# Editing a minibinder against a four helix bundle protein

The target is a four helix bundle protein, or possibly one domain of it: MPAQSFENLVVWQKAHQYVLCIYRITKGFPKDELFALVNQMRRASASITANIAEGFVREGQKDKLHFYNISQGSLEETKNFIILSKDLGYMSKENKTQLLAQACEVGRLLNAYRQGLMKYY

The starting binder is: MKIEVINKEYKIYKVEDYEIDVLEVENAYGKISYFVIIEALEDGELEGVPSSKELSEEDLIKIAEEFKKRYEERKKQ

The predicted pose of the binder on its target:
Amino acid sequence: MPAQSFENLVVWQKAHQYVLCIYRITKGFPKDELFALVNQMRRASASITANIAEGFVREGQKDKLHFYNISQGSLEETKNFIILSKDLGYMSKENKTQLLAQACEVGRLLNAYRQGLMKYY
Amino acid sequence: MKIEVINKEYKIYKVEDYEIDVLEVENAYGKISYFVIIEALEDGELEGVPSSKELSEEDLIKIAEEFKKRYEERKKQ
Repeated sequence: MPAQSFENLVVWQKAHQYVLCIYRITKGFPKDELFALVNQMRRASASITANIAEGFVREGQKDKLHFYNISQGSLEETKNFIILSKDLGYMSKENKTQLLAQACEVGRLLNAYRQGLMKYY
Repeated sequence: MKIEVINKEYKIYKVEDYEIDVLEVENAYGKISYFVIIEALEDGELEGVPSSKELSEEDLIKIAEEFKKRYEERKKQ
């Protein structure tokens, strides 16, 4: 079934919720990180959804794959920051487990979309 | 609605009881897009609004107005 807007894509919806969860959890980080680690985490997470949305509107397979590949890279960047944040004591083990589970689901959906695109060539 | 600039460099604003953060995001070809996070200060309810273009203060006020409508409707339940 074709989506009429990127907002109807399940991968976008799951990624969007992941971004909002990162925003909520990072509000509890030390204030001196607001313009350092927090900013980097939030920007990396927002890049996931931004590139999904851009790839959705592109017509060529190669262009779509390029945007989705960038989304996947940004997703891995957020996992790195989540692990770092837990090890620095900024988030709980429960929050880390929750966020990594969400990241894993987004990653599986992104991979499925990329593999579906490659089936045409 | 009136908009207050909380931090110009990091694009943090306040509109009534709502905080707005504007994140600049670089996409695959170096094109800049934007992600607006708006939060109700009362209870921390959040929404995210993507934008392909840079937003004026008037655009942010409009986003806050639309968020206020949805926020108040959800609370009426």

Every structure and binding change here is a computational prediction, not an experimental observation.

## The binder's strands against the target's helices

We begin with N27G, in the binder's third strand, where the asparagine rests against target F67. Predicted affinity rises, and this design becomes the incumbent, the one we build on. The glycine only grazes target N51 and I70, but binder K31 now meets target E54 and F67. Binder E19 loses its salt bridge to target K27, and binder A28 leaves target I70. Removing the side chain may let the neighboring residues settle more favorably.

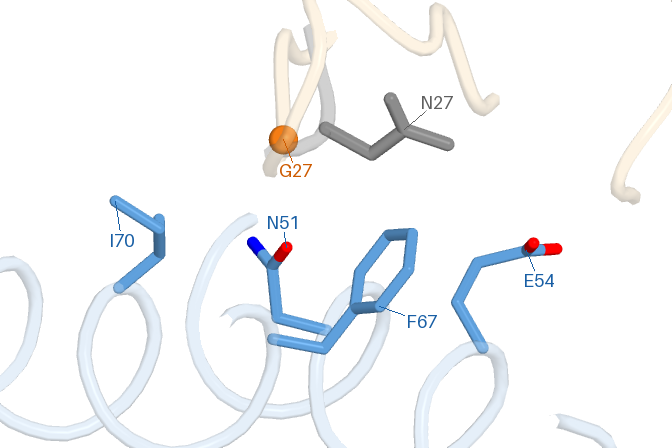
N27G near target N51, E54, F67 and I70, with the old side chain gray, the new one orange and target residues blue. Dashes in these pictures mark polar contacts in a single prediction; a bond that most other predictions lack is treated as absent in the text.

Now take E24Y with E39I. Binder E24 makes a backbone hydrogen bond to target R43, and binder E39 a salt bridge to target K27. The pair is predicted to be strongly deleterious. No reliable bound arrangement emerges; losing the charge pair could matter, but so could adding the tyrosine.

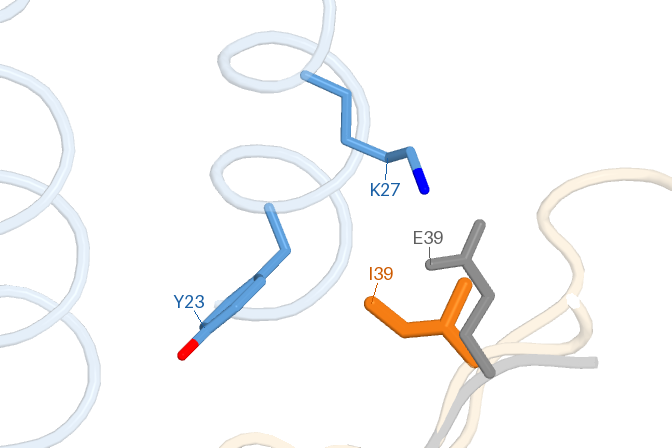
E39I beside target Y23 and K27.

V25I enlarges a third-strand valine that touches target R43, A46 and S47. The edit is predicted to be neutral, so valine stays. Isoleucine trades target R43 for A50, and binder L23 picks up R43, while binder Y10 and D21 lose target N39 and Y23, respectively. Gains and losses may simply cancel.

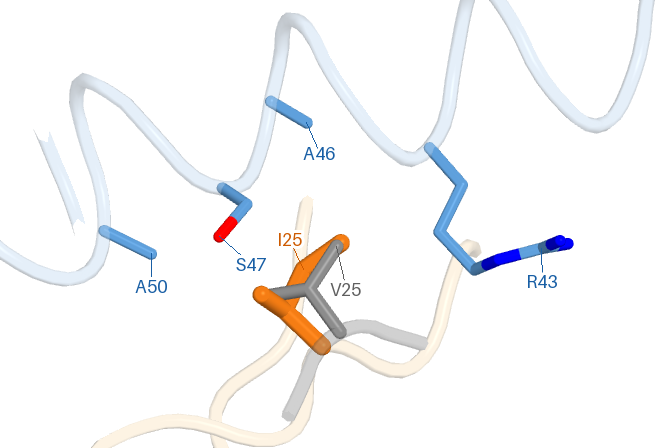
V25I among target R43, A46, S47 and A50.

In the fifth strand, G48Q replaces a glycine that just brushes target H16 and L20. The modelled interaction gets weaker. The binder's placement becomes uncertain, perhaps because glutamine lacks room or the backbone needs glycine's flexibility.

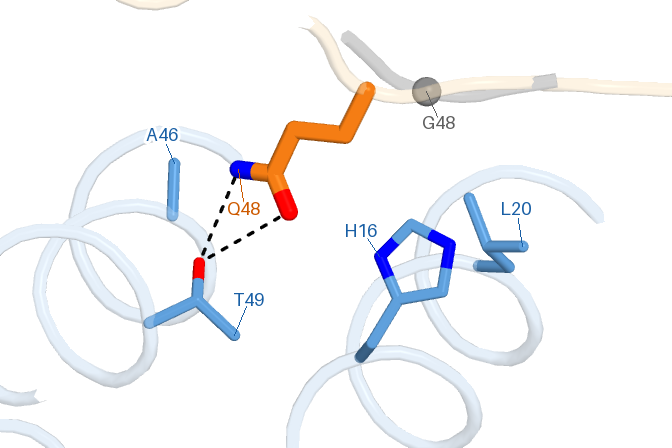
G48Q with target H16, L20, A46 and T49.

Next come L46K and S52N. Binder L46 lies against target L20, Y23 and R24, while binder S52, in a loop, hardly reaches target E54. Predicted affinity falls sharply, leaving no trustworthy structure. A positive charge may sit badly on a largely nonpolar patch beside an arginine, though we cannot separate the edits.

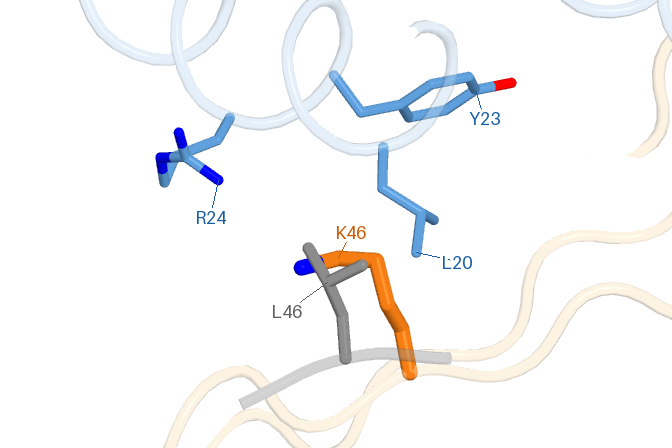
L46K beside target L20, Y23 and R24.

We return to V25I, now with Y10N. The valine touches target R43, A46 and S47, and the loop tyrosine touches target F35 and N39. This design is a poorer predicted binder. Isoleucine again exchanges target R43 for A50, asparagine keeps only target F35, and binder D21 stops leaning on target Y23. Since V25I alone changes little, losing the aromatic ring is the likelier cost.

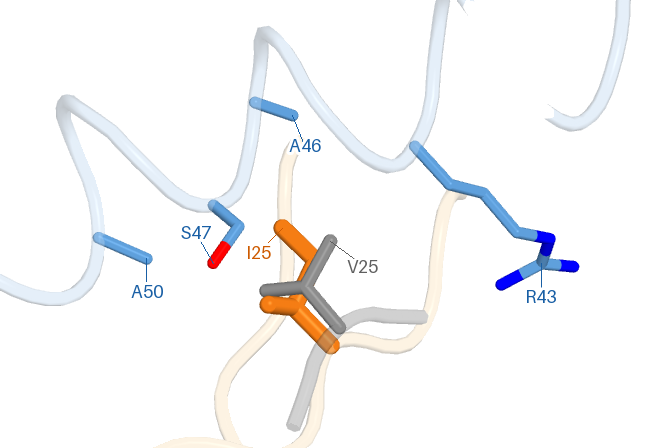
V25I facing target R43, A46, S47 and A50.

## The loops and the target's aromatic patches

Consider A28T with K31N. Binder A28 contacts target H66 and F67 and makes a backbone hydrogen bond to target N51. Binder K31 also touches F67 and forms a salt bridge with target E54. Together the edits are predicted to destabilize the complex severely. We have no dependable new contacts, but threonine could crowd a tight spot, and asparagine cannot preserve the charge pair.

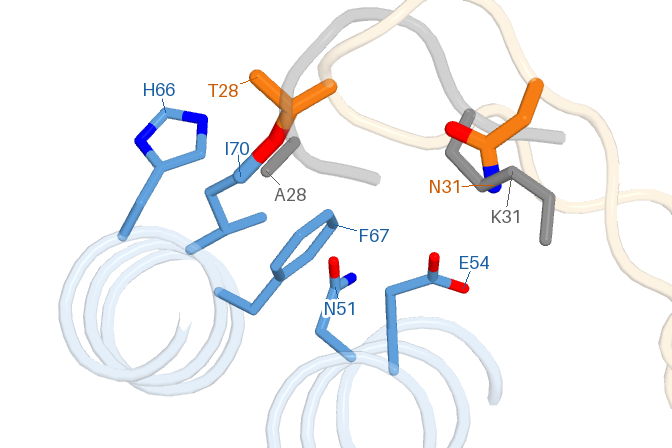
A28T and K31N near target N51, E54, H66 and F67.

N7D and L46V alter a first-strand asparagine that skims target F35 and the leucine on target L20, Y23 and R24. Predicted affinity is about unchanged, and neither edit is kept. Aspartate rests on target F35, valine retains the leucine's partners, and binder E39 replaces D21 in hydrogen bonding to target Y23. A smaller nonpolar residue seems tolerable at binder position 46.

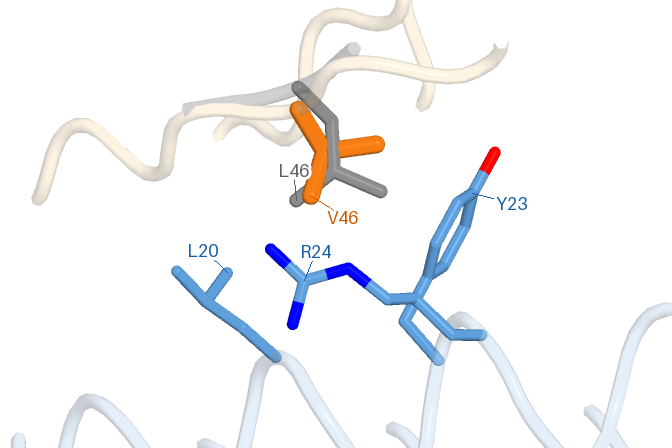
L46V against target L20, Y23 and R24.

Y10F and F35Y remove one hydroxyl and add another. Binder Y10 touches target F35 and N39; the binder's own F35, in the fourth strand, touches target H16, V19 and A46. The modelled interaction gets stronger, and both edits enter the incumbent.

Binder F10 keeps the same partners, while binder Y35 hydrogen bonds to target H16 and lies against A46 and T49. Binder L23 gains target A46, and binder A28 loses its backbone bond to target N51. A hydroxyl finding a polar partner is a plausible explanation, but either edit could contribute.

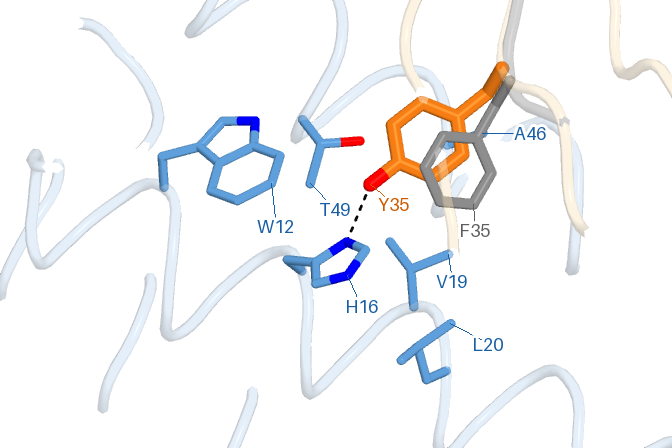
F35Y among target H16, V19, A46 and T49.

Now pair N7D with V25F. The asparagine only grazes target F35, and the valine sits against target A46 and S47. We get a much poorer predicted binder, with no convincing placement. A phenyl ring may be too bulky this close to the target helix, although V25F is not tested alone.

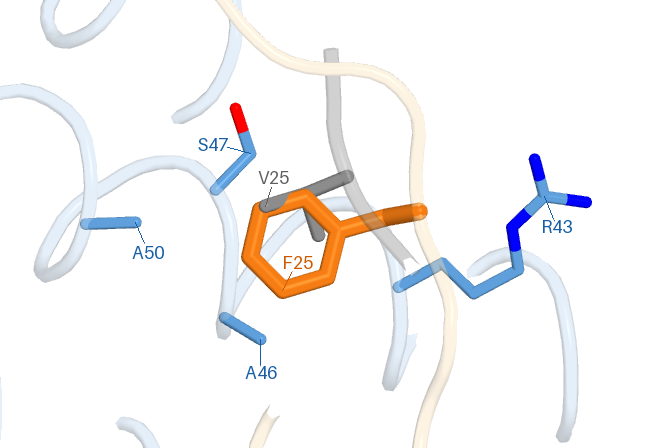
V25F with target R43, A46, S47 and A50.

Another design combines V25I, at that same valine, with Y29K. Binder Y29, in a loop, hydrogen bonds to target D63 and H66 and nestles against both, along with F67. Predicted affinity falls steeply, and the new contacts cannot be read reliably. Given the earlier neutral V25I, suspicion rests on the lysine, which might complement D63 but cannot reproduce a ring's packing.

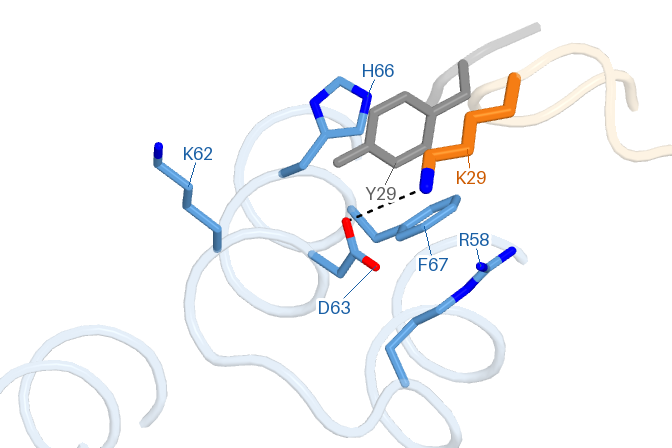
Y29K near target K62, D63, H66 and F67.

What about Y35D with L46I? The tyrosine bonds to target H16 and touches A46 and T49, while the leucine meets target L20 and Y23. The modelled interaction gets far weaker, and the bound geometry is unresolved. Aspartate may put a poorly compensated charge where the ring was, and isoleucine's different branching could add to the cost.

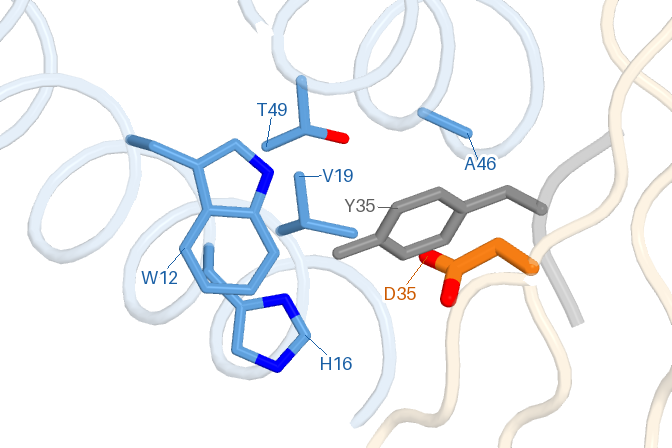
Y35D among target H16, V19, A46 and T49.

A28L and Y29L put leucines side by side. Both original residues contact target H66 and F67, and the tyrosine also hydrogen bonds to target D63 and H66. This combination is predicted to be highly deleterious. Without a credible structure, we can only suspect crowding at binder position 28, loss of the ring and hydroxyl at 29, or both.

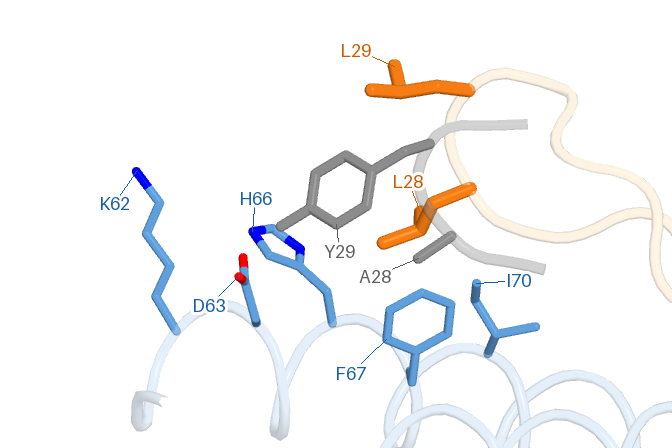
A28L and Y29L beside target D63, H66, F67 and I70.

## The sheet face and its surroundings

L23V shrinks one side chain while I37F enlarges another on the next strand. The leucine touches target R42 and A46, and the isoleucine touches target Y23. The pair is predicted to stabilize the complex, and we carry both forward.

Valine now meets target R43, and phenylalanine spreads across target V19, L20 and Y23. Binder E19 and D21 gain salt bridges to target K27 and R42, respectively, although binder E24 loses its backbone bond to R43. The ring may cover this nonpolar patch more fully, with valine perhaps making room.

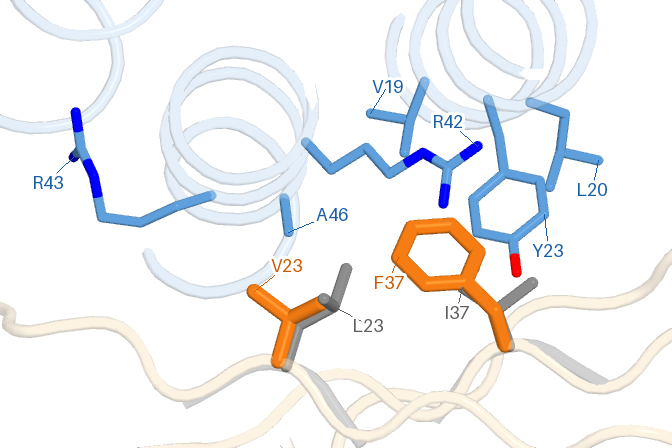
I37F and L23V with target V19, L20, Y23, R42 and R43.

Next, F10L and Y35S replace two rings. Binder F10 contacts target F35 and N39; binder Y35 hydrogen bonds to target H16 and T49 and also touches A46. The result is a far poorer predicted binder. Leucine meets target L34 and F35, and binder E9 replaces N7 against target F35, but serine scarcely reaches target A46. Its hydroxyl probably sits on too short a side chain to substitute for tyrosine's, though F10L may share the blame.

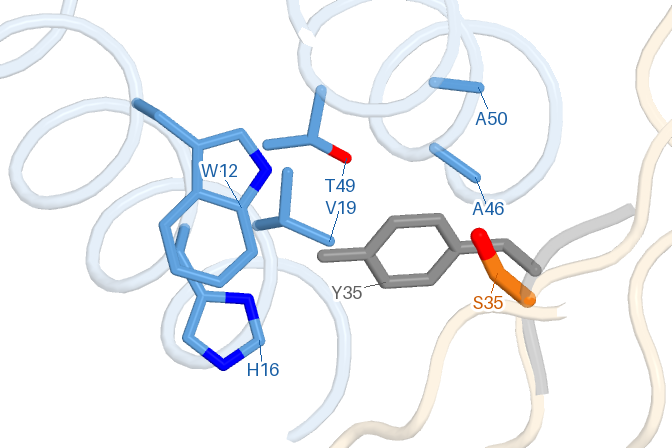
Y35S near target H16, A46, T49 and A50.

L41K lies in a binder loop and I63L in the binder's helix, and neither original residue has a consistent target contact. The edits are predicted to be beneficial, so both join the incumbent. The new residues make no steady contact either, leaving the gain unexplained by the interface.

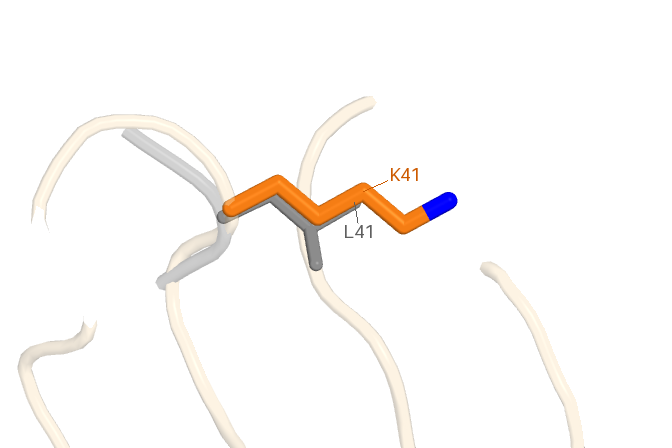
L41K, with no target residue close enough to be drawn.

With L46R, we revisit the leucine resting on target L20, Y23 and R24. The modelled interaction gets much weaker, and the incumbent stands. No clear bound position emerges. Arginine's length and its positive charge near target R24 probably suit this patch poorly, consistent with the earlier lysine design.

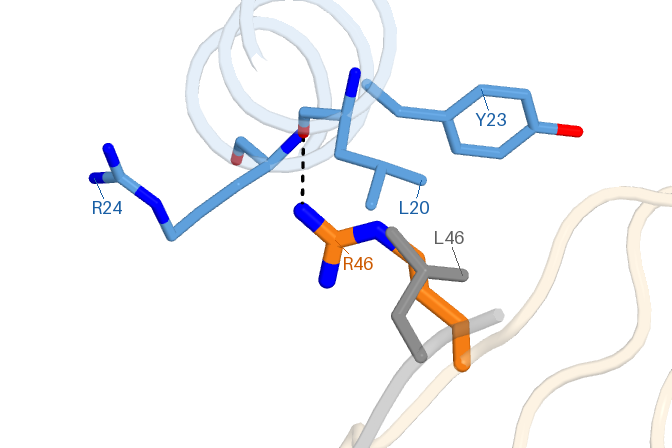
L46R beside target L20, Y23 and R24.

## The whole interface

The best design carries N27G, Y10F, F35Y, L23V, I37F, L41K and I63L, and is a far better predicted binder than the start: MKIEVINKEFKIYKVEDYEIDVVEVEGAYGKISYYVFIEAKEDGELEGVPSSKELSEEDLIKLAEEFKKRYEERKKQ

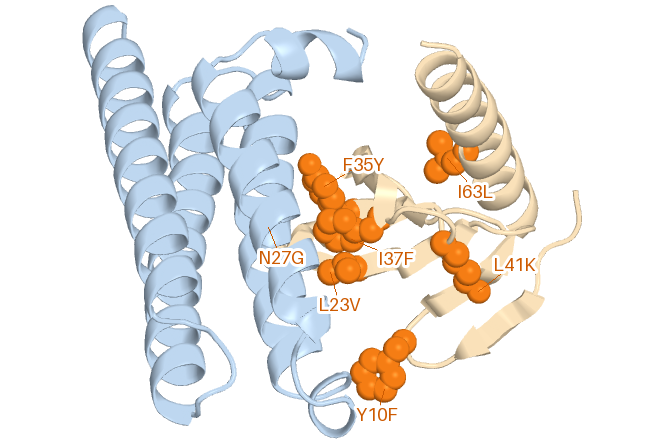
The final complex, with the target pale blue, the binder pale orange and side chains that differ from the start as orange spheres.

So what does this target want? The predictions favor aromatic residues spread across the binder's face. These are phenylalanine at 10 against target F35, phenylalanine at 37 over target V19, L20 and Y23, and tyrosines wherever a ring can also place a hydrogen bond: 29 for target D63 and H66, and 35 for target H16 and T49.

Between the rings, they favor compact binder residues: valine at 23, valine or isoleucine at 25, glycine at 27 and alanine at 28. Leucine, or perhaps valine, suits position 46. Binder D21, K31 and E39 supply charges opposite to target R42, E54 and K27, respectively.

The predictions argue against positive charge at binder position 46, glutamine at 48, a ring at 25, extra bulk at 28, and removing the rings at 10, 29 or 35. Much of this comes from paired edits, so the individual preferences remain inferences.